The target was a DUF4469 domain-containing protein from Treponema, and the sequence used may represent just one of its domains. Its binding site consisted of a patch of strands bordered by loops, against which a 64-residue helical minibinder was modelled. Nothing was tested at the bench, so all the structures and effects on binding described here are computational predictions.

Target sequence: MKDIVIGENVSNLKNPVIEGIFDVHTNEISDKFYAGHSIQLLGSRLKVAGSKDDIGFFFAPCDETGAYSSDYSKWIRIGAERIVNNTISLLMFELPNSVVAGSYRIIVQTAYGSGKRVNKSVKCDVYDKIVNVS

Starting binder: STRRELRAHQRRFKRRWVRLRRKENYTGMLLLLKEFNTDIRELFPPESYVGTMNEIDLDNDDDQ

Modelled complex:
Amino acid sequence: MKDIVIGENVSNLKNPVIEGIFDVHTNEISDKFYAGHSIQLLGSRLKVAGSKDDIGFFFAPCDETGAYSSDYSKWIRIGAERIVNNTISLLMFELPNSVVAGSYRIIVQTAYGSGKRVNKSVKCDVYDKIVNVS
Amino acid sequence: STRRELRAHQRRFKRRWVRLRRKENYTGMLLLLKEFNTDIRELFPPESYVGTMNEIDLDNDDDQ
């Protein structure tokens, strides 16, 4: 569903991009992660902005090809309230214990527009690597 | 001066981060992050890592 953007006149079409992930506890750049560890995500336009249920970071269970269900009820959501240092290029959250062992795609959905603007439409990125949680 | 040393590490990290971000050098940003986290682990207890990042305003690009 497309929203009409009111008051937005710059960059409202740009998507967030997740470029890399770092495990604070293991001190490793890795695609292997652990429930209860804090992870740092870096990239561009990552700031989680907006208050709706479809905003945040999500762990979507996936198969070995990286395919995942579009059914949000199967995804684990990390909302803005759980994100530490919620900035444009780097943010951090604890991987909740509800993320059971398995393979996932990490998805960001944000309404971040520019500086202080929040778009009505949601922009999305799916991290291009499969991550494994133990 | 442990607090002063932390602030110096944070300022250097932010300056280098902003430079790498402008170049879109994401591999360099990951390596810088590892370097910073390694330095902080040597200076501070592990439970303080979260607070350390909260003190750095990466959205504010006025590093002068």

The target's strands presented the nonpolar side chains of Phe22, Leu42 and Leu90 alongside Glu19 and Gln40, while the loops supplied polar partners such as Asn27, Lys47 and Asn85. The starting binder met this surface with Trp17 and Arg21 from its first helix, a face of its second helix running from Tyr26 to Arg41, and residues of its third helix and the following loop. Each variant was made from the best design so far and compared with it.

## Variant 1: L33F

The L33F change was predicted to be strongly deleterious. In the binder's second helix, Leu33 had rested against the target's Phe22, Gln40 and Leu90, but with phenylalanine no reliable binding pose emerged. Both residues are hydrophobic, which suggested that the larger, rigid ring did not fit the space available. The starting design was retained.

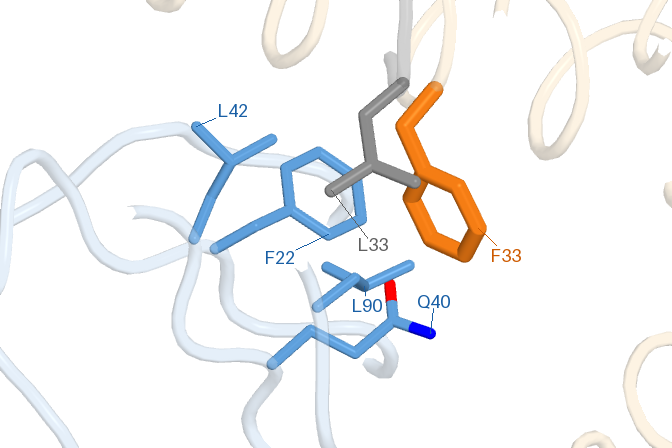
The binder's L33F change near target Phe22, Gln40, Leu42 and Leu90, with the old side chain in gray, the new one in orange and target residues in blue. Dashes in these pictures mark polar contacts in a single prediction; the text follows the consensus of the predictions, so the two can differ.

## Variant 2: M53D

Predicted affinity fell sharply with M53D, and the change was discarded. Met53, in the binder's third helix, had formed a hydrogen bond through its backbone to target Asn85, whereas the variant could not be placed with confidence. Aspartate has the same backbone groups, so the likelier cause was a short, charged side chain in a place suited to a nonpolar one.

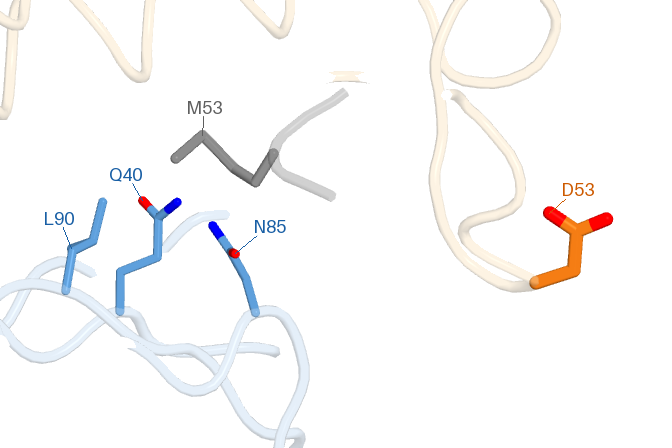
M53D laid onto the earlier design's pose, with target Gln40, Asn85 and Leu90.

## Variant 3: L43N/N54K

Together, L43N and N54K were predicted to be strongly beneficial. Binder position 43, in the second helix, made no persistent target contact as either leucine or asparagine. In the third helix, Asn54 had hydrogen-bonded to the backbone of target Asn85, while Lys54 lay against Val84, a contact that the long hydrocarbon portion of lysine is suited to make.

The binder's second helix also gained contacts: Leu30 reached target Ile21, and Lys34 and Asn37 formed hydrogen bonds to the backbones of Asn27 and Val24, respectively. Binder Arg21 lost its hydrogen bond to Ser89. Neither change could be credited alone, and both were carried forward in the new best design so far.

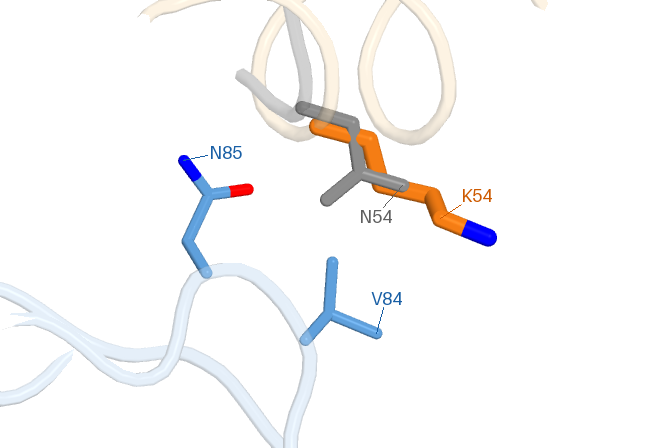
The binder's N54K change beside target Val84 and Asn85.

## Variant 4: W17Q

W17Q caused a large fall in predicted affinity and was not kept. From the first helix, binder Trp17 had covered target Leu42, Ser89 and Leu90 and hydrogen-bonded to Ser89; glutamine only grazed Leu42. Binder Tyr49 also lost its contacts with Val24 and Gln40. New contacts from binder Arg21 and Met29 did not compensate, probably because they could not replace a broad ring lying over two leucines.

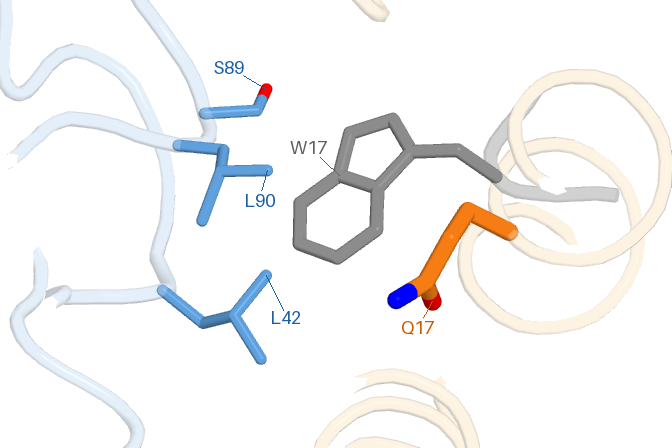
The binder's W17Q change with target Leu42, Ser89 and Leu90.

## Variant 5: Y26Q

The model predicted Y26Q to be highly deleterious, and tyrosine was retained. Binder Tyr26, early in the second helix, had lain across target Glu19, Leu42 and Gly43, and its replacement left no dependable pose. Glycine's lack of a side chain lets a flat ring approach the backbone closely, a fit that flexible, polar glutamine presumably could not reproduce.

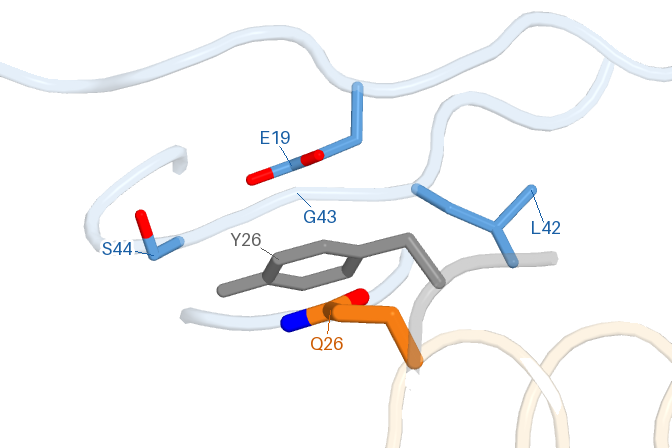
The binder's Y26Q change with target Glu19, Leu42, Gly43 and Ser44.

## Variant 6: W17V/D59N

With W17V/D59N, predicted affinity dropped steeply, and neither change was adopted. No convincing complex was obtained. Valine offered far less surface than Trp17 had spread over target Leu42 and Leu90. In the binder's terminal loop, Asp59 had contacted target Thr87 and Ile88, hydrogen-bonded to the Ile88 backbone and formed a salt bridge with Lys47, which uncharged asparagine cannot do. Since position 17 had already proved sensitive, the cost of D59N itself remained unknown.

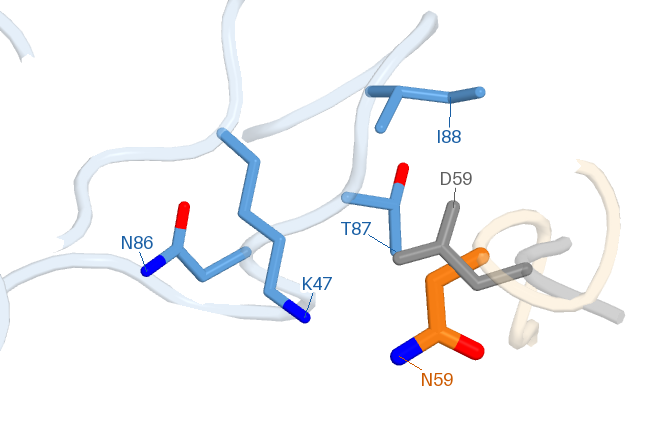
The binder's D59N change with target Lys47, Asn86, Thr87 and Ile88.

## Variant 7: F13Q/K54Q

The pair F13Q/K54Q was predicted to be strongly deleterious and was set aside. Binder Phe13, in the first helix, had only brushed target Leu90, and Gln13 had no lasting contact. Gln54 gave up the lysine's contact with Val84, instead hydrogen-bonding to target Gln40 and lying against Asn85, Leu90 and Leu91. Binder Met29 and Asp57 gained contacts, but Trp17 lost Ser89 and Leu30 lost Ile21. The new contacts may have reflected a less favorable seating of the binder, although either change could have been responsible.

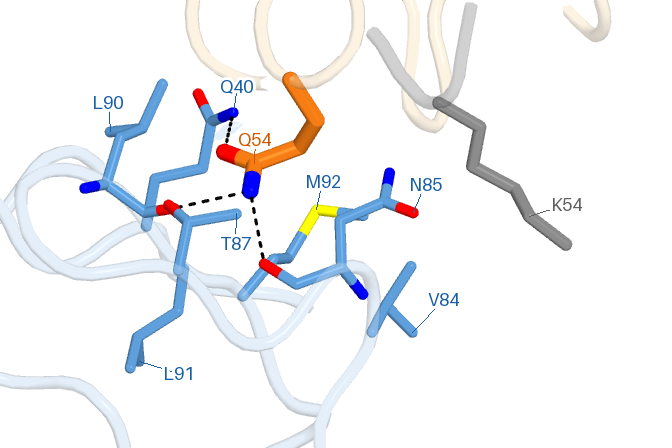
K54Q, with the old binder laid onto the new pose, near target Gln40, Val84, Asn85, Leu90 and Leu91.

## Variant 8: T38S

T38S was predicted to be neutral, so threonine stayed. At this position in the binder's second helix, both residues hydrogen-bonded to target Asn27. The shared hydroxyl appeared sufficient, with threonine's methyl group adding little.

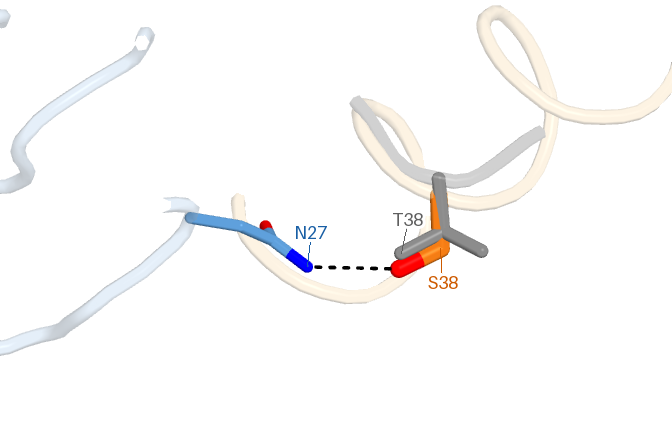
The binder's T38S change beside target Asn27.

## Variant 9: L33F/I56T

A large fall in predicted affinity followed L33F/I56T, which was not carried forward. The model found no credible pose to replace the one in which binder Leu33 met target Phe22, Gln40 and Leu90, and loop residue Ile56 lightly touched Asn85. L33F had done the same alone in the starting design, so crowding by the ring was a sufficient explanation, leaving the effect of I56T unresolved.

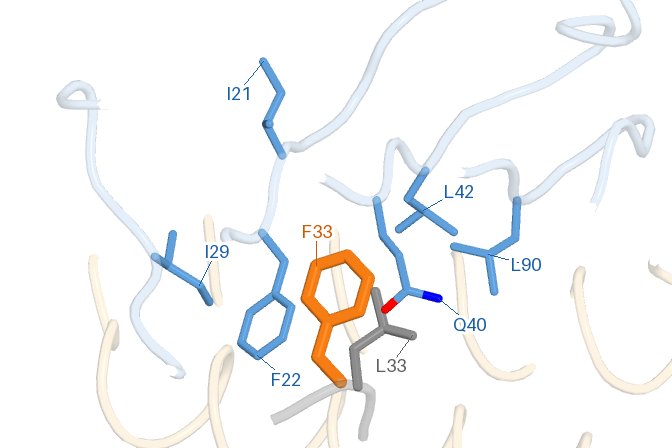
The binder's L33F change among target Ile21, Phe22, Ile29, Gln40, Leu42 and Leu90.

## Variant 10: N60S

Predicted affinity was essentially unchanged by N60S, and the best design so far stood. Neither residue at this position in the binder's terminal loop engaged the target consistently. Binder Met29 gained a contact with Leu42, while Trp17 lost its contacts with Ser89 and Leu33 its contact with Gln40. That these losses were tolerated suggested that Trp17 mattered more for covering the leucines than for its hydrogen bond.

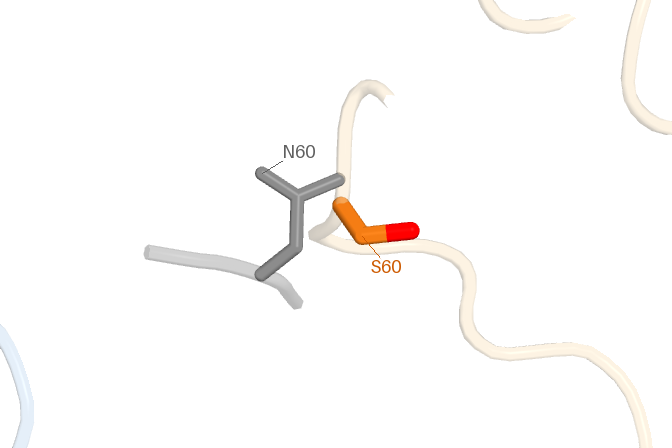
The binder's N60S change, with no target residue close enough to be drawn.

## Variant 11: M53Y/K54Q

Combining M53Y with K54Q was predicted to be deleterious, and both were dropped. In the best design so far, binder Met53 lay against target Met92 as well as bonding through its backbone to Asn85. Tyrosine preserved both interactions, added packing against Gln40, Asn85 and Leu90, and hydrogen-bonded to Gln40. Gln54 touched Val84, as lysine had.

However, the second-helix contacts gained in variant 3 disappeared, and binder Asn37 bonded to Gln40 instead. The bulkier ring may have gained local contacts at that helix's expense, but its effect could not be separated from that of K54Q.

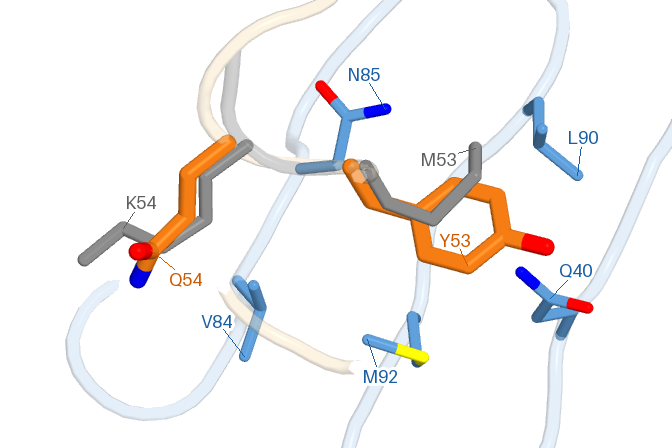
The binder's M53Y and K54Q changes with target Gln40, Val84, Asn85, Leu90 and Met92.

## Variant 12: R21P/Y49L

R21P/Y49L lowered predicted affinity greatly and was rejected. Binder Arg21 had rested on target Ser89, which proline no longer reached. In the third helix, Tyr49 had packed against target Val24 and Gln40 and hydrogen-bonded to the latter; leucine kept only Val24. Contacts over the strands were also rearranged, with binder Trp17 losing Leu42 and Tyr26 losing Gly43. Proline may have distorted the first helix, and leucine lacked tyrosine's reach and hydroxyl, so either could have contributed.

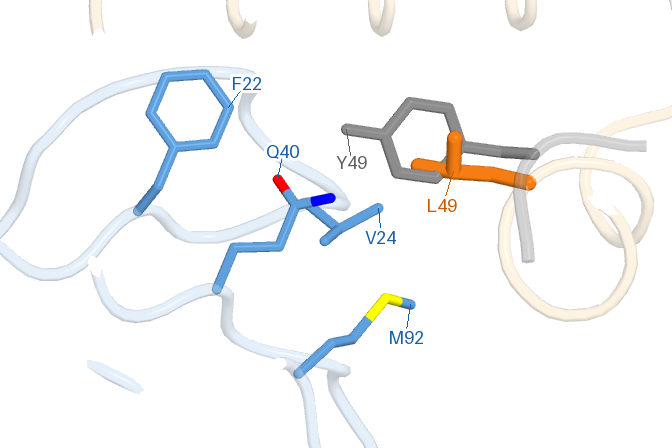
The binder's Y49L change with target Phe22, Val24, Gln40 and Met92.

## Variant 13: R41A

Predicted affinity fell substantially with R41A, so arginine was kept. Late in the binder's second helix, Arg41 had hydrogen-bonded to the backbones of target Val24 and His25, whereas alanine made no stable contact. Nearby, binder Asn37 exchanged its bonds to Val24 and Asn27 for one to Gln40, and Leu30 lost Ile21. Arginine's long side chain can donate hydrogen bonds to several carbonyls, and it appeared to anchor the helix to this loop.

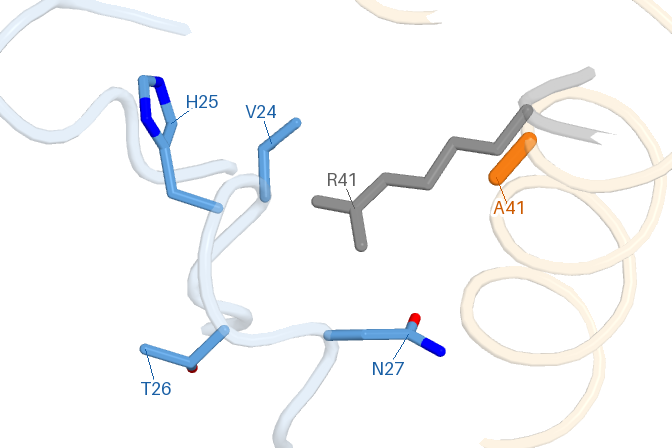
The binder's R41A change beside target Val24, His25, Thr26 and Asn27.

## Variant 14: E47Y

E47Y was predicted to be beneficial, and the variant became the best design so far. Binder position 47 lay in the loop before the third helix, where neither glutamate nor tyrosine made sustained contact with the target. The contacts did not explain the gain, though an effect on the binder's own conformation or charge was possible.

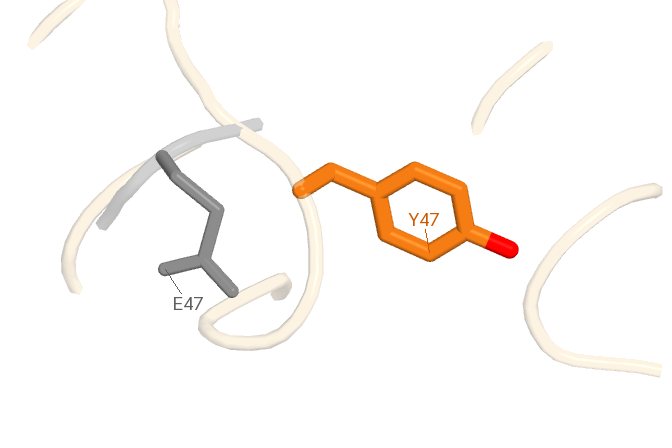
E47Y, with the old binder laid onto the new pose and no target residue close enough to be drawn.

## Variant 15: M29R/I56N

The changes M29R/I56N were predicted to be markedly deleterious and were not retained. In the second helix, binder Met29 had grazed target Leu42, while Arg29 formed a salt bridge with Glu19. In the loop, Asn56 traded isoleucine's marginal contact with Asn85 for an equally faint one with target Lys116. The pose shifted, and despite gains by binder Phe13, Lys34 and Asn37, Tyr26 lost Leu42 and Leu30 lost Gly20 and Ile21. Whichever change drove the movement, the salt bridge apparently did not make up for the lost packing.

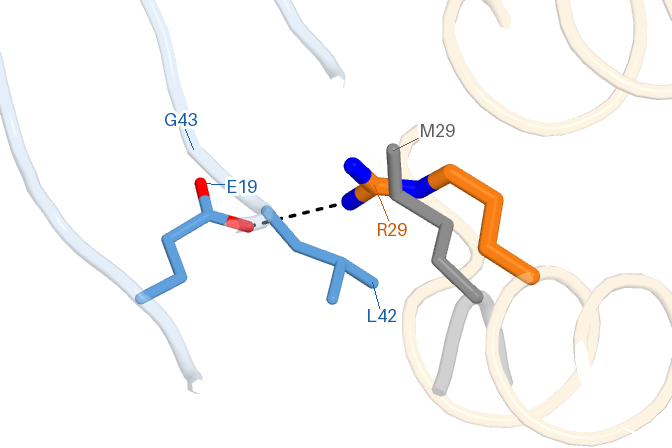
The binder's M29R change with target Glu19, Leu42 and Gly43.

## Variant 16: Y49V

With Y49V, predicted affinity fell, and tyrosine remained in place. Binder Val49 still touched target Val24 but lost both the packing and the hydrogen bond with Gln40. Binder Asn37 bonded to Gln40 instead, and the second-helix contacts gained in variant 3 were again lost. This single change supported the inference from Y49L that a shorter aliphatic residue could not span Val24 and Gln40 as tyrosine did.

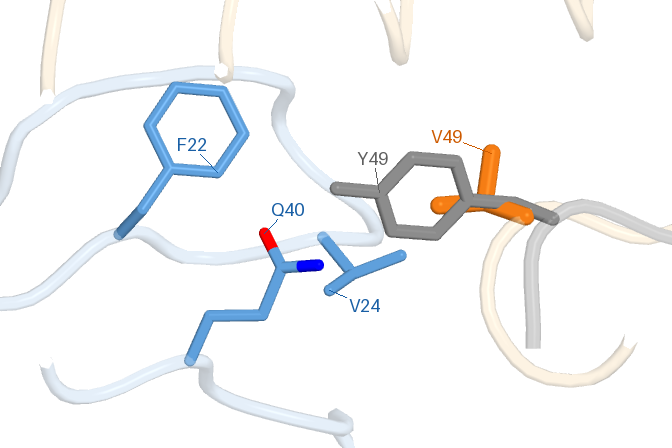
The binder's Y49V change with target Phe22, Val24 and Gln40.

## The best design and the target's preferences

The best design overall was variant 14, carrying L43N/E47Y/N54K. Its predicted affinity was far above that of the starting binder, and its interface was modelled with confidence.

Final binder: STRRELRAHQRRFKRRWVRLRRKENYTGMLLLLKEFNTDIRENFPPYSYVGTMKEIDLDNDDDQ

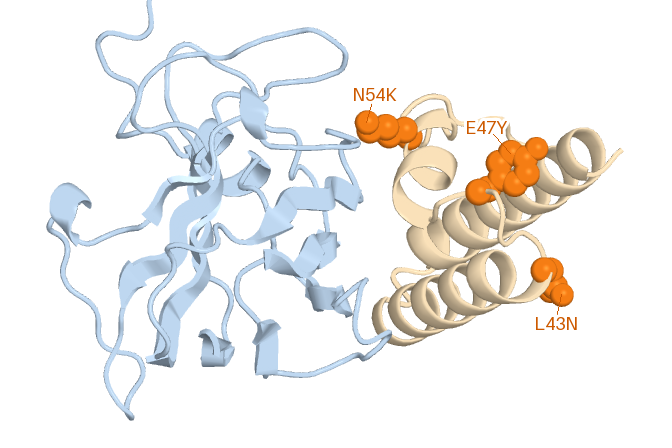
The whole final complex, with the target in pale blue, the binder in pale orange and side chains that differ from the start shown as orange spheres.

The predictions favored closely fitted nonpolar coverage of the target's strands. This came from a large aromatic at binder position 17 over Leu42 and Leu90, tyrosine at 26 over Leu42 and Gly43, and leucine rather than phenylalanine at 33 against Phe22 and Leu90. Binder Leu30 completed this surface, although it was never varied.

Around that center, the model favored arginine at binder position 41 for the backbone of target Val24 and His25, tyrosine at 49 for Val24 and Gln40, and methionine at 53 beside Met92. Either threonine or serine served at 38, opposite Asn27. Binder Lys54 against Val84 and Asp59 paired with Lys47 belonged to the favored interface, but neither was tested in isolation. Away from the target, the best design carried Asn43 and Tyr47, with no direct contact to explain any benefit.

The predictions argued against replacing the binder's interface aromatics with smaller residues, adding bulk at 33, placing aspartate at 53 or truncating Arg41. They also disfavored variants that gained a new hydrogen bond or salt bridge while loosening the second helix's fit to the strands and the neighboring loop.